# Mutating a nanobody against an Aquirufa PqqD family protein

The target is a PqqD family protein from Aquirufa.

Target sequence: MNYIFNEERVLLTQLGEEGVLYDIQTNEYFTLNETLFIIVDGIKNGLTLTEIGEVLMNQYDIDKELCHQEMTKGIQQLLEKDIISEQKNA

Starting nanobody, numbered sequentially along the chain: QLQLVETGGGLVKPGGSLRLSCVVSGFKLRLYYMAWVRQAPGKELEWVSTIDGYLRRTYYEDSVRGRFTISTDNAKNTLYLQMSSLKPEDTAVYYCARGSRRLPRSLDGLDPWGQGTQVTVSS

Structure prediction before any mutation:
Amino acid sequence: MNYIFNEERVLLTQLGEEGVLYDIQTNEYFTLNETLFIIVDGIKNGLTLTEIGEVLMNQYDIDKELCHQEMTKGIQQLLEKDIISEQKNA
Amino acid sequence: QLQLVETGGGLVKPGGSLRLSCVVSGFKLRLYYMAWVRQAPGKELEWVSTIDGYLRRTYYEDSVRGRFTISTDNAKNTLYLQMSSLKPEDTAVYYCARGSRRLPRSLDGLDPWGQGTQVTVSS
């Protein structure tokens, strides 16, 4: 499953180890915790989910199963807020 | 095959500057912590500096803080150590190594290592 960052709708800014999103449509700001920032920024920069998982496992010293759970949760949150979208590949 | 190759060492006078480079192949350095470690003649290995490759958080041993700057170039998959205000006690073989987040200020969990580059600070 491929995802894309909705860069025409949201602007992502890194603040130290966390991030801030600005939603152009709603004029709202959201803070991203460190985990969500890594996921969003990774998707924006073209990392695979496997590579994003590597970063998370190194950052938190967690095993593969817990990493998968946290990534799944993070991706669901980002989809619900339209920060990322599923990409249908041709 | 994982490979780390250090360059940029040499002879420099006290107060001088050098920039060490570590070219990485076989893995993306931006996914890992990367470290510089040194060994002075007849001494134990000493951790020098670490960078979180992704979040770019940096860590420095107290004696080099303010004089050394660790950085990366992700496009070139290269780690750097900019050394300034060099002192005779900075004389050592300098190694780069891939590290673990758990111990960013430690020699533990460093794998793989480069073969090292000699830095000599002398009049």

Every structure and outcome here comes from computation, not from a laboratory measurement.

## 1. K28R/R30A

With K28R/R30A, the binder's predicted affinity falls. In CDR1, one positive side chain replaces another and a second is cut back to alanine. Neither this mutant nor its parent, the starting design, has a reliable placement on the target, so contacts cannot explain the drop.

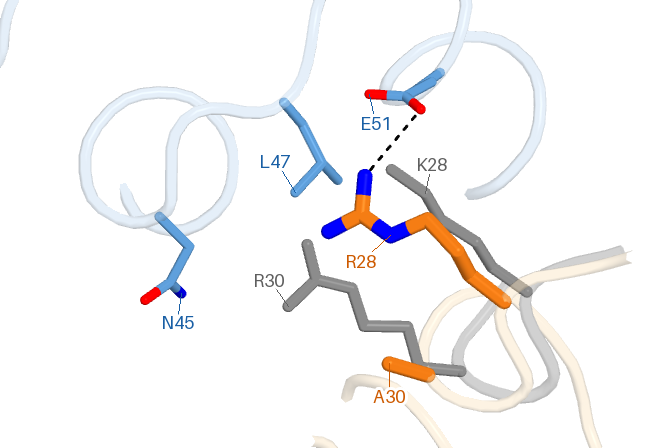
K28R/R30A near target Asn45, Leu47 and Glu51, with old side chains gray, new ones orange and target residues blue. The close-ups each come from a single predicted structure, whose polar contacts are dashed; the discussion ignores those that don't recur across predictions.

## 2. D52Y/Y54F/R57S

D52Y/Y54F/R57S in CDR2 is predicted to disfavor binding. The loop gives up two charges and the hydroxyl at position 54 while gaining an aromatic ring. Its position on the target remains uncertain.

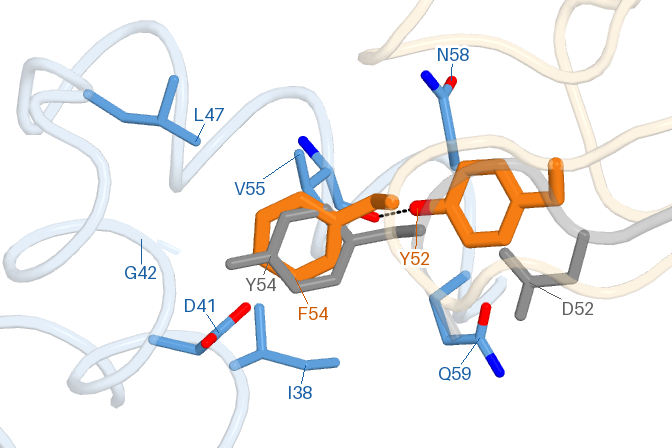
Y54F and D52Y, with target residues including Ile38, Asp41, Val55 and Gln59.

## 3. R30K/Y32H/Y54L

In predicted binding, R30K/Y32H/Y54L is inferior to the parent. Position 30 stays positive, while tyrosines in CDR1 and CDR2 give way to smaller residues. There is still no dependable interface to interpret.

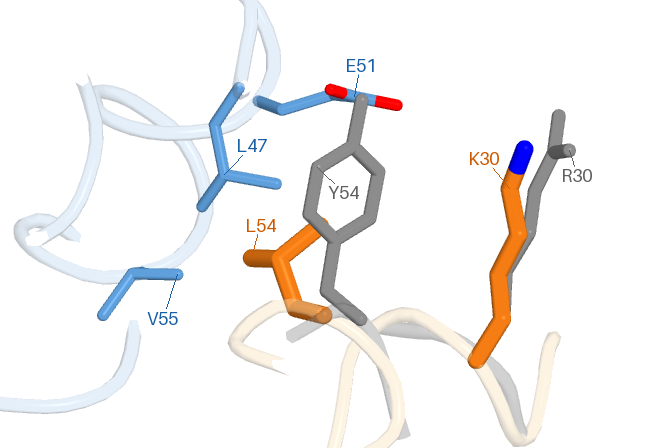
Y54L and R30K near target Leu47, Glu51 and Val55, with the old binder laid onto the new pose.

## 4. Y54W/R101P

The calculations indicate that Y54W/R101P disfavors complex formation. CDR2 gains a larger ring, and CDR3 trades a flexible, charged arginine for a rigid proline. No clear binding mode emerges, and the starting design remains the parent.

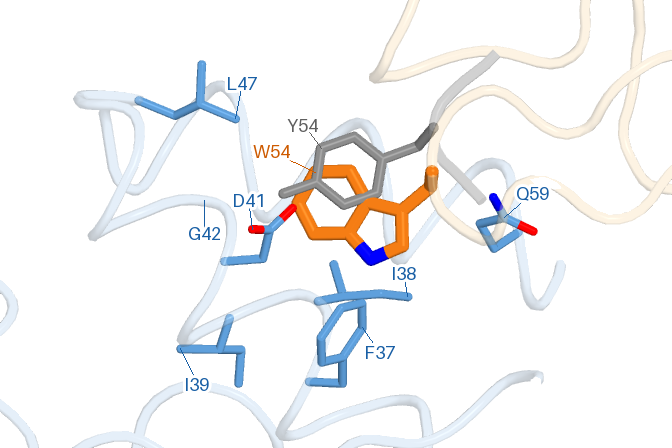
Y54W among target residues including Phe37, Ile38, Asp41 and Leu47.

## 5. Y33F/S100N/P104R

Relative to the parent, Y33F/S100N/P104R is expected to bind better, and it becomes the new parent. The nanobody now has a well-defined place on the target.

In CDR1, Phe33, a tyrosine minus its hydroxyl, rests against target Gln59. In CDR3, Asn100 only grazes target Asn58, and Arg104 finds no lasting partner. The less polar ring may fit better, or losing the proline may reshape CDR3, but the three effects cannot be separated.

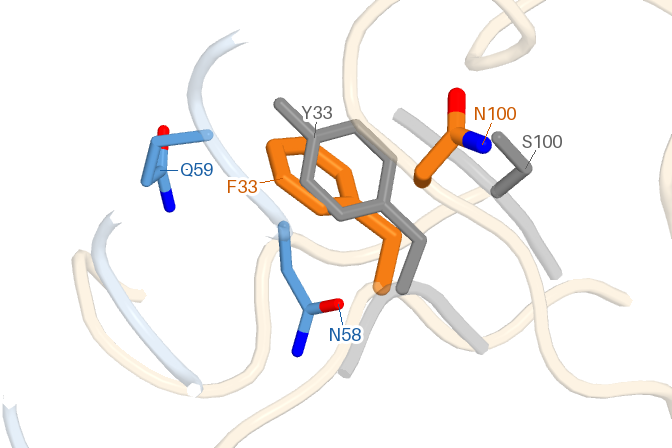
Y33F and S100N beside target Asn58 and Gln59.

## 6. Y54L/R101Y

With Y54L/R101Y, computed affinity falls sharply and the placement becomes unreliable. The parent's Tyr54 lies against target Asp41, Leu47 and Val55, and hydrogen-bonds to Asp41 and the Gly42 backbone. A leucine side chain can pack but cannot make those bonds.

Binder Arg101 forms salt bridges with target Glu17 and Glu34, touches Gln59 and shares a backbone hydrogen bond with Asn58. Tyrosine puts a bulky, neutral ring in its place. Either change could be responsible.

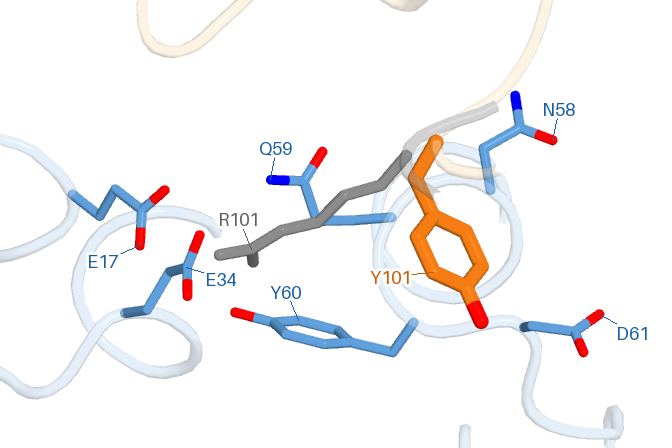
R101Y with target Glu17, Glu34 and Asn58 through Asp61.

## 7. K28L/F33P/R104T

K28L/F33P/R104T disfavors binding in the model and leaves the pose in doubt. Leucine cannot keep the salt bridge from binder Lys28 to target Glu51, and proline replaces the ring that meets target Gln59. Binder Arg104 has no stable contact to lose, so the CDR1 changes are the likelier causes.

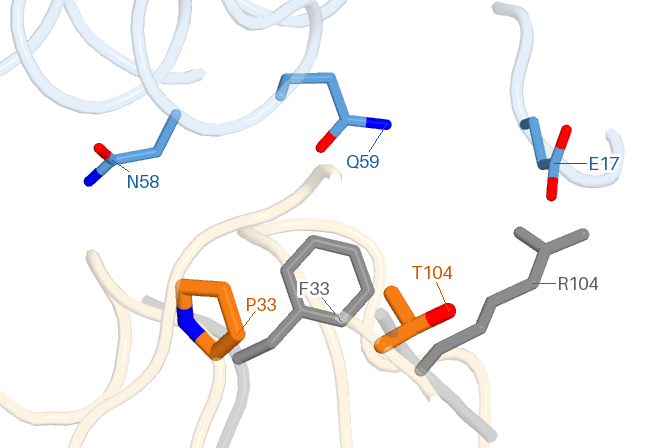
F33P and R104T with target Glu17, Asn58 and Gln59.

## 8. L31I/Y54N/R101Y

L31I/Y54N/R101Y makes the binder far inferior to the parent in predicted binding, with no trustworthy pose. The parent's Leu31 nestles against target Glu51 and Val55, and isoleucine branches at a different point. Asn54 is polar but lacks tyrosine's reach and broad face. R101Y appears in a second large loss, though again alongside a change at position 54.

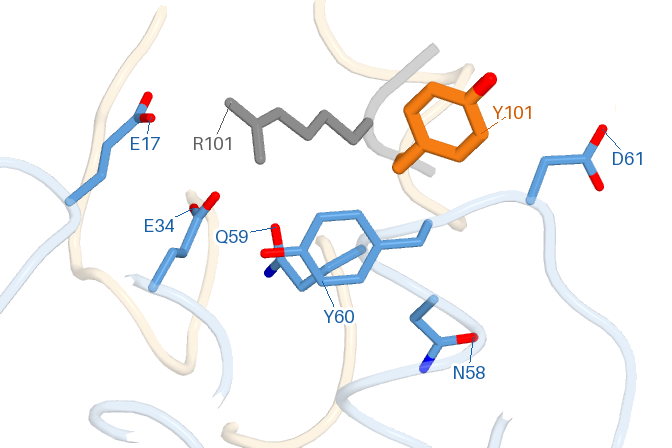
R101Y near target residues including Glu17, Glu34, Asn58 and Gln59.

## 9. F33Q/L55S/R101K

By calculation, F33Q/L55S/R101K strongly disfavors the complex, whose geometry becomes uncertain. Two hydrophobic binder residues turn polar: Phe33, which meets target Gln59, and Leu55, which meets target Glu17 and Phe37. Lost packing is a plausible cause, and keeping a positive charge at position 101 is not enough to prevent the drop.

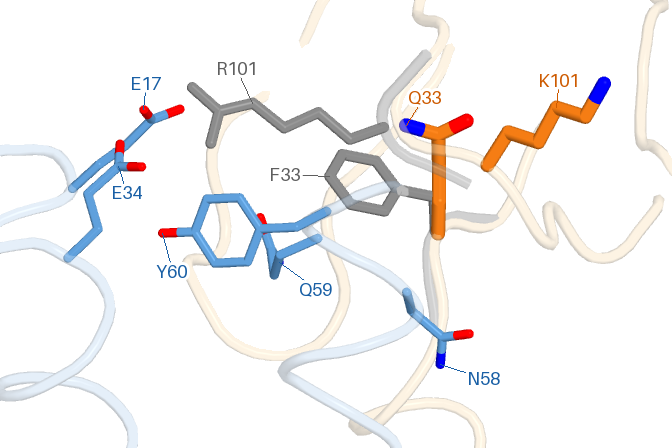
R101K and F33Q near target Glu17, Glu34 and Gln59, with the mutant laid onto the parent's pose.

## 10. R30K

R30K is predicted to bind about as well as the parent and is not carried forward. Binder Arg30 only brushes target Asn45 and Leu47, and lysine brushes Leu47 alone. A like-for-like swap at the rim presumably has little to disturb.

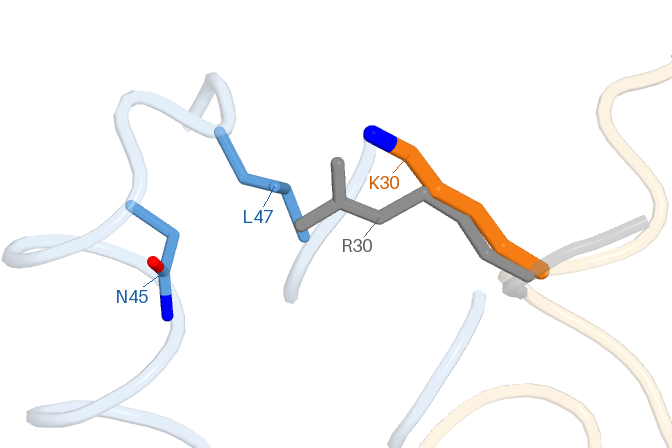
R30K beside target Asn45 and Leu47.

## 11. L31V

With L31V, predicted affinity drops steeply and the binder loses its defined placement. Besides packing against target Glu51 and Val55, binder Leu31 hydrogen-bonds through its backbone to target Asn58. Valine is also hydrophobic, but it is shorter and branches next to the backbone, so it probably fails to fill the same space.

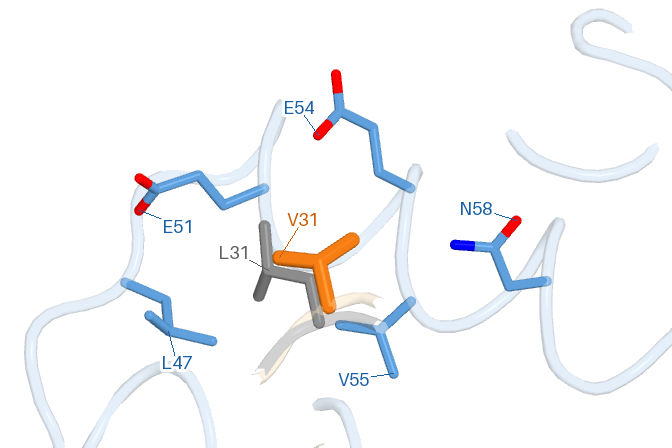
L31V with target Leu47, Glu51, Glu54, Val55 and Asn58.

## 12. R30L/F33L

R30L/F33L in CDR1 is expected to disfavor binding, and no convincing pose remains. Leu33 keeps a hydrophobic side chain but lacks the flat face that phenylalanine offers target Gln59. That may be the cost, although removing the binder's peripheral charge at position 30 could also matter.

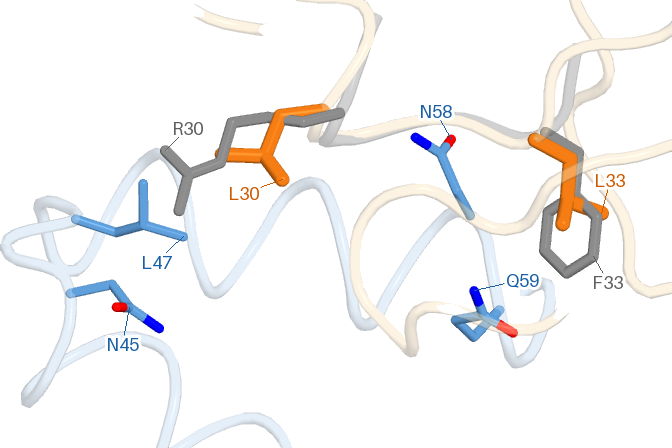
F33L and R30L with target Asn45, Leu47, Asn58 and Gln59.

## 13. Y32K

In modelled binding, Y32K is far inferior to the parent and cannot be placed with confidence. Binder Tyr32 lies against target Asn58. Lysine might seem suited to the nearby acidic target Glu54, but the result suggests that a broad ring matters more here than a complementary charge.

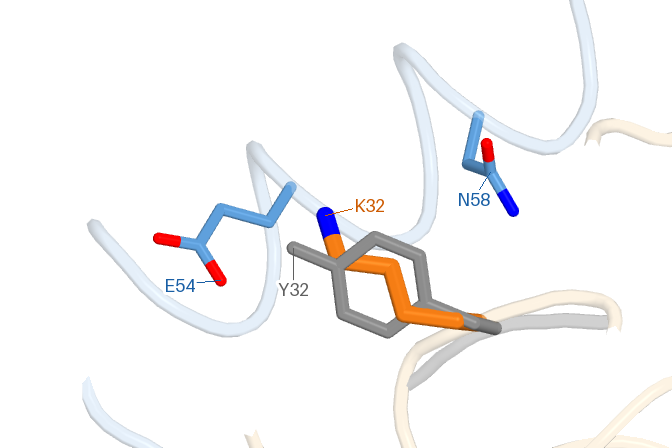
Y32K beside target Glu54 and Asn58.

## 14. K28L/F33Y

The calculations have K28L/F33Y disfavoring complex formation, with an unsettled pose. The mutant removes the salt bridge to target Glu51 and restores the starting hydroxyl on the ring beside target Gln59. Both mutants carrying K28L lose ground, but both also alter position 33, so the blame cannot be assigned.

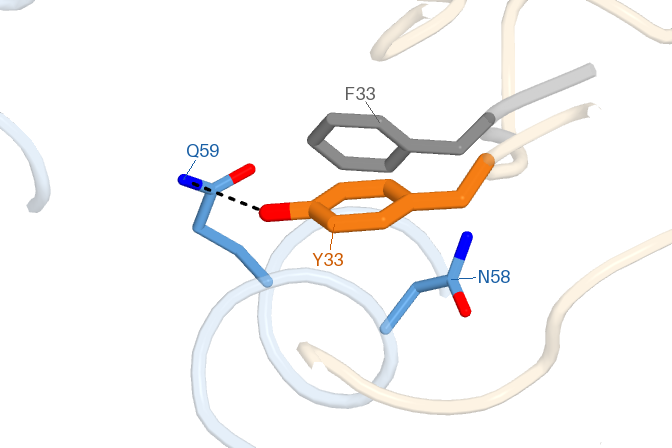
F33Y beside target Asn58 and Gln59.

## 15. R101V

Relative to the parent, R101V is predicted to bind far better, and it becomes the new parent. The salt bridges from this position to target Glu17 and Glu34 disappear. Yet Val101 keeps the backbone hydrogen bond to target Asn58 and the contact with Gln59, and adds packing against Tyr60.

CDR2 gains too: binder Tyr54 now reaches target Ile38, and binder Leu55 meets target Glu34 and Gln59. A compact side chain may let the loops settle closer than a long or bulky one does. Salt bridges can also be worth less than they look, since charged groups must shed water to pair.

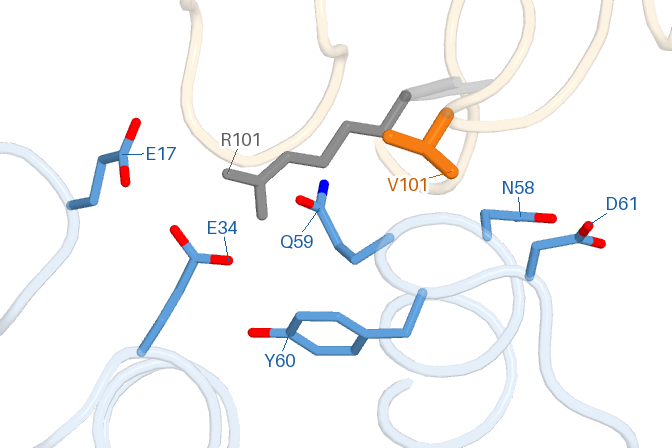
R101V with target Glu17, Glu34, Asn58, Gln59, Tyr60 and Asp61.

## 16. N100H

With N100H, computed affinity falls a long way. In the current parent, Asn100 touches target Asn58 and Asp61 and hydrogen-bonds to Asp61. Histidine retains only the packing against Asp61, and binder Leu55 loses touch with target Gln59. The larger ring probably disturbs the fit beyond its own site.

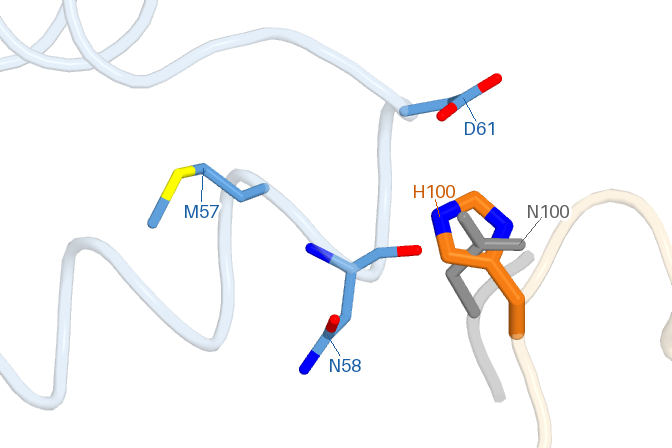
N100H near target Met57, Asn58 and Asp61.

## 17. G53V/L103S

G53V/L103S, in CDR2 and CDR3, is predicted to favor binding and is kept. Neither position holds a steady contact with the target before or after. Elsewhere, binder Leu31 gains packing against target Leu47, while binder Asn100 loses its hydrogen bond to target Asp61. A shift in loop shape is possible, but the contacts do not explain the gain or show which mutation supplies it.

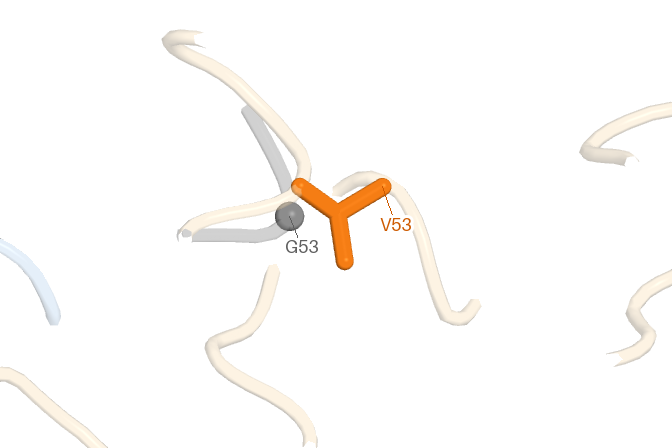
G53V, with no target residue close enough to be drawn.

## What this target wants

The best design carries Y33F/G53V/S100N/R101V/L103S/P104R and is predicted to bind far better than the start, with a confidently modelled interface.

Final sequence: QLQLVETGGGLVKPGGSLRLSCVVSGFKLRLYFMAWVRQAPGKELEWVSTIDVYLRRTYYEDSVRGRFTISTDNAKNTLYLQMSSLKPEDTAVYYCARGNVRSRRSLDGLDPWGQGTQVTVSS

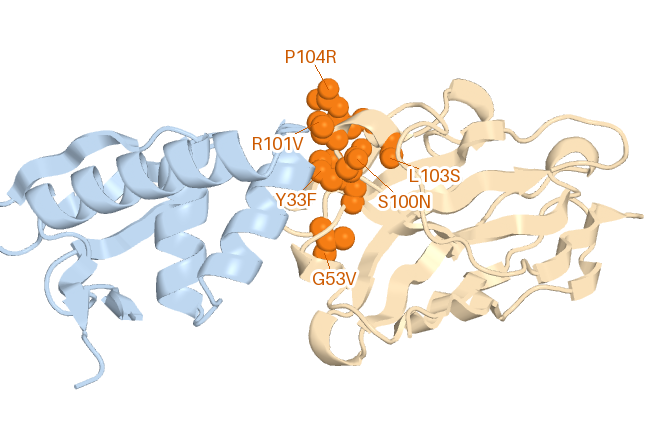
The final complex, with the target pale blue, the binder pale orange and side chains that differ from the start as orange spheres.

The predictions favor close packing along the target's Glu51 to Asp61 stretch. Single mutations give the clearest evidence: the binder does best with leucine's reach at 31, tyrosine's ring at 32, a small amide at 100 and a compact hydrophobic valine at 101. All four contact target Asn58 through a side chain or the backbone.

Combined mutations more tentatively support Phe33 against target Gln59, a hydrogen-bonding Tyr54 at target Asp41 and Gly42, and a hydrophobic Leu55 against target Phe37. In the final model, binder Asp52 also hydrogen-bonds to target Gln59, and binder Lys28, Arg57 and Arg102 form salt bridges with target Glu51, Glu34 and Asp61, respectively. None of these is tested alone.

The predictions argue against shortening Leu31, trading Tyr32 for lysine, or enlarging Asn100 to histidine. They also caution against keeping a residue just for its salt bridges: even on this acidic surface, position 101 fares far better as valine than as arginine.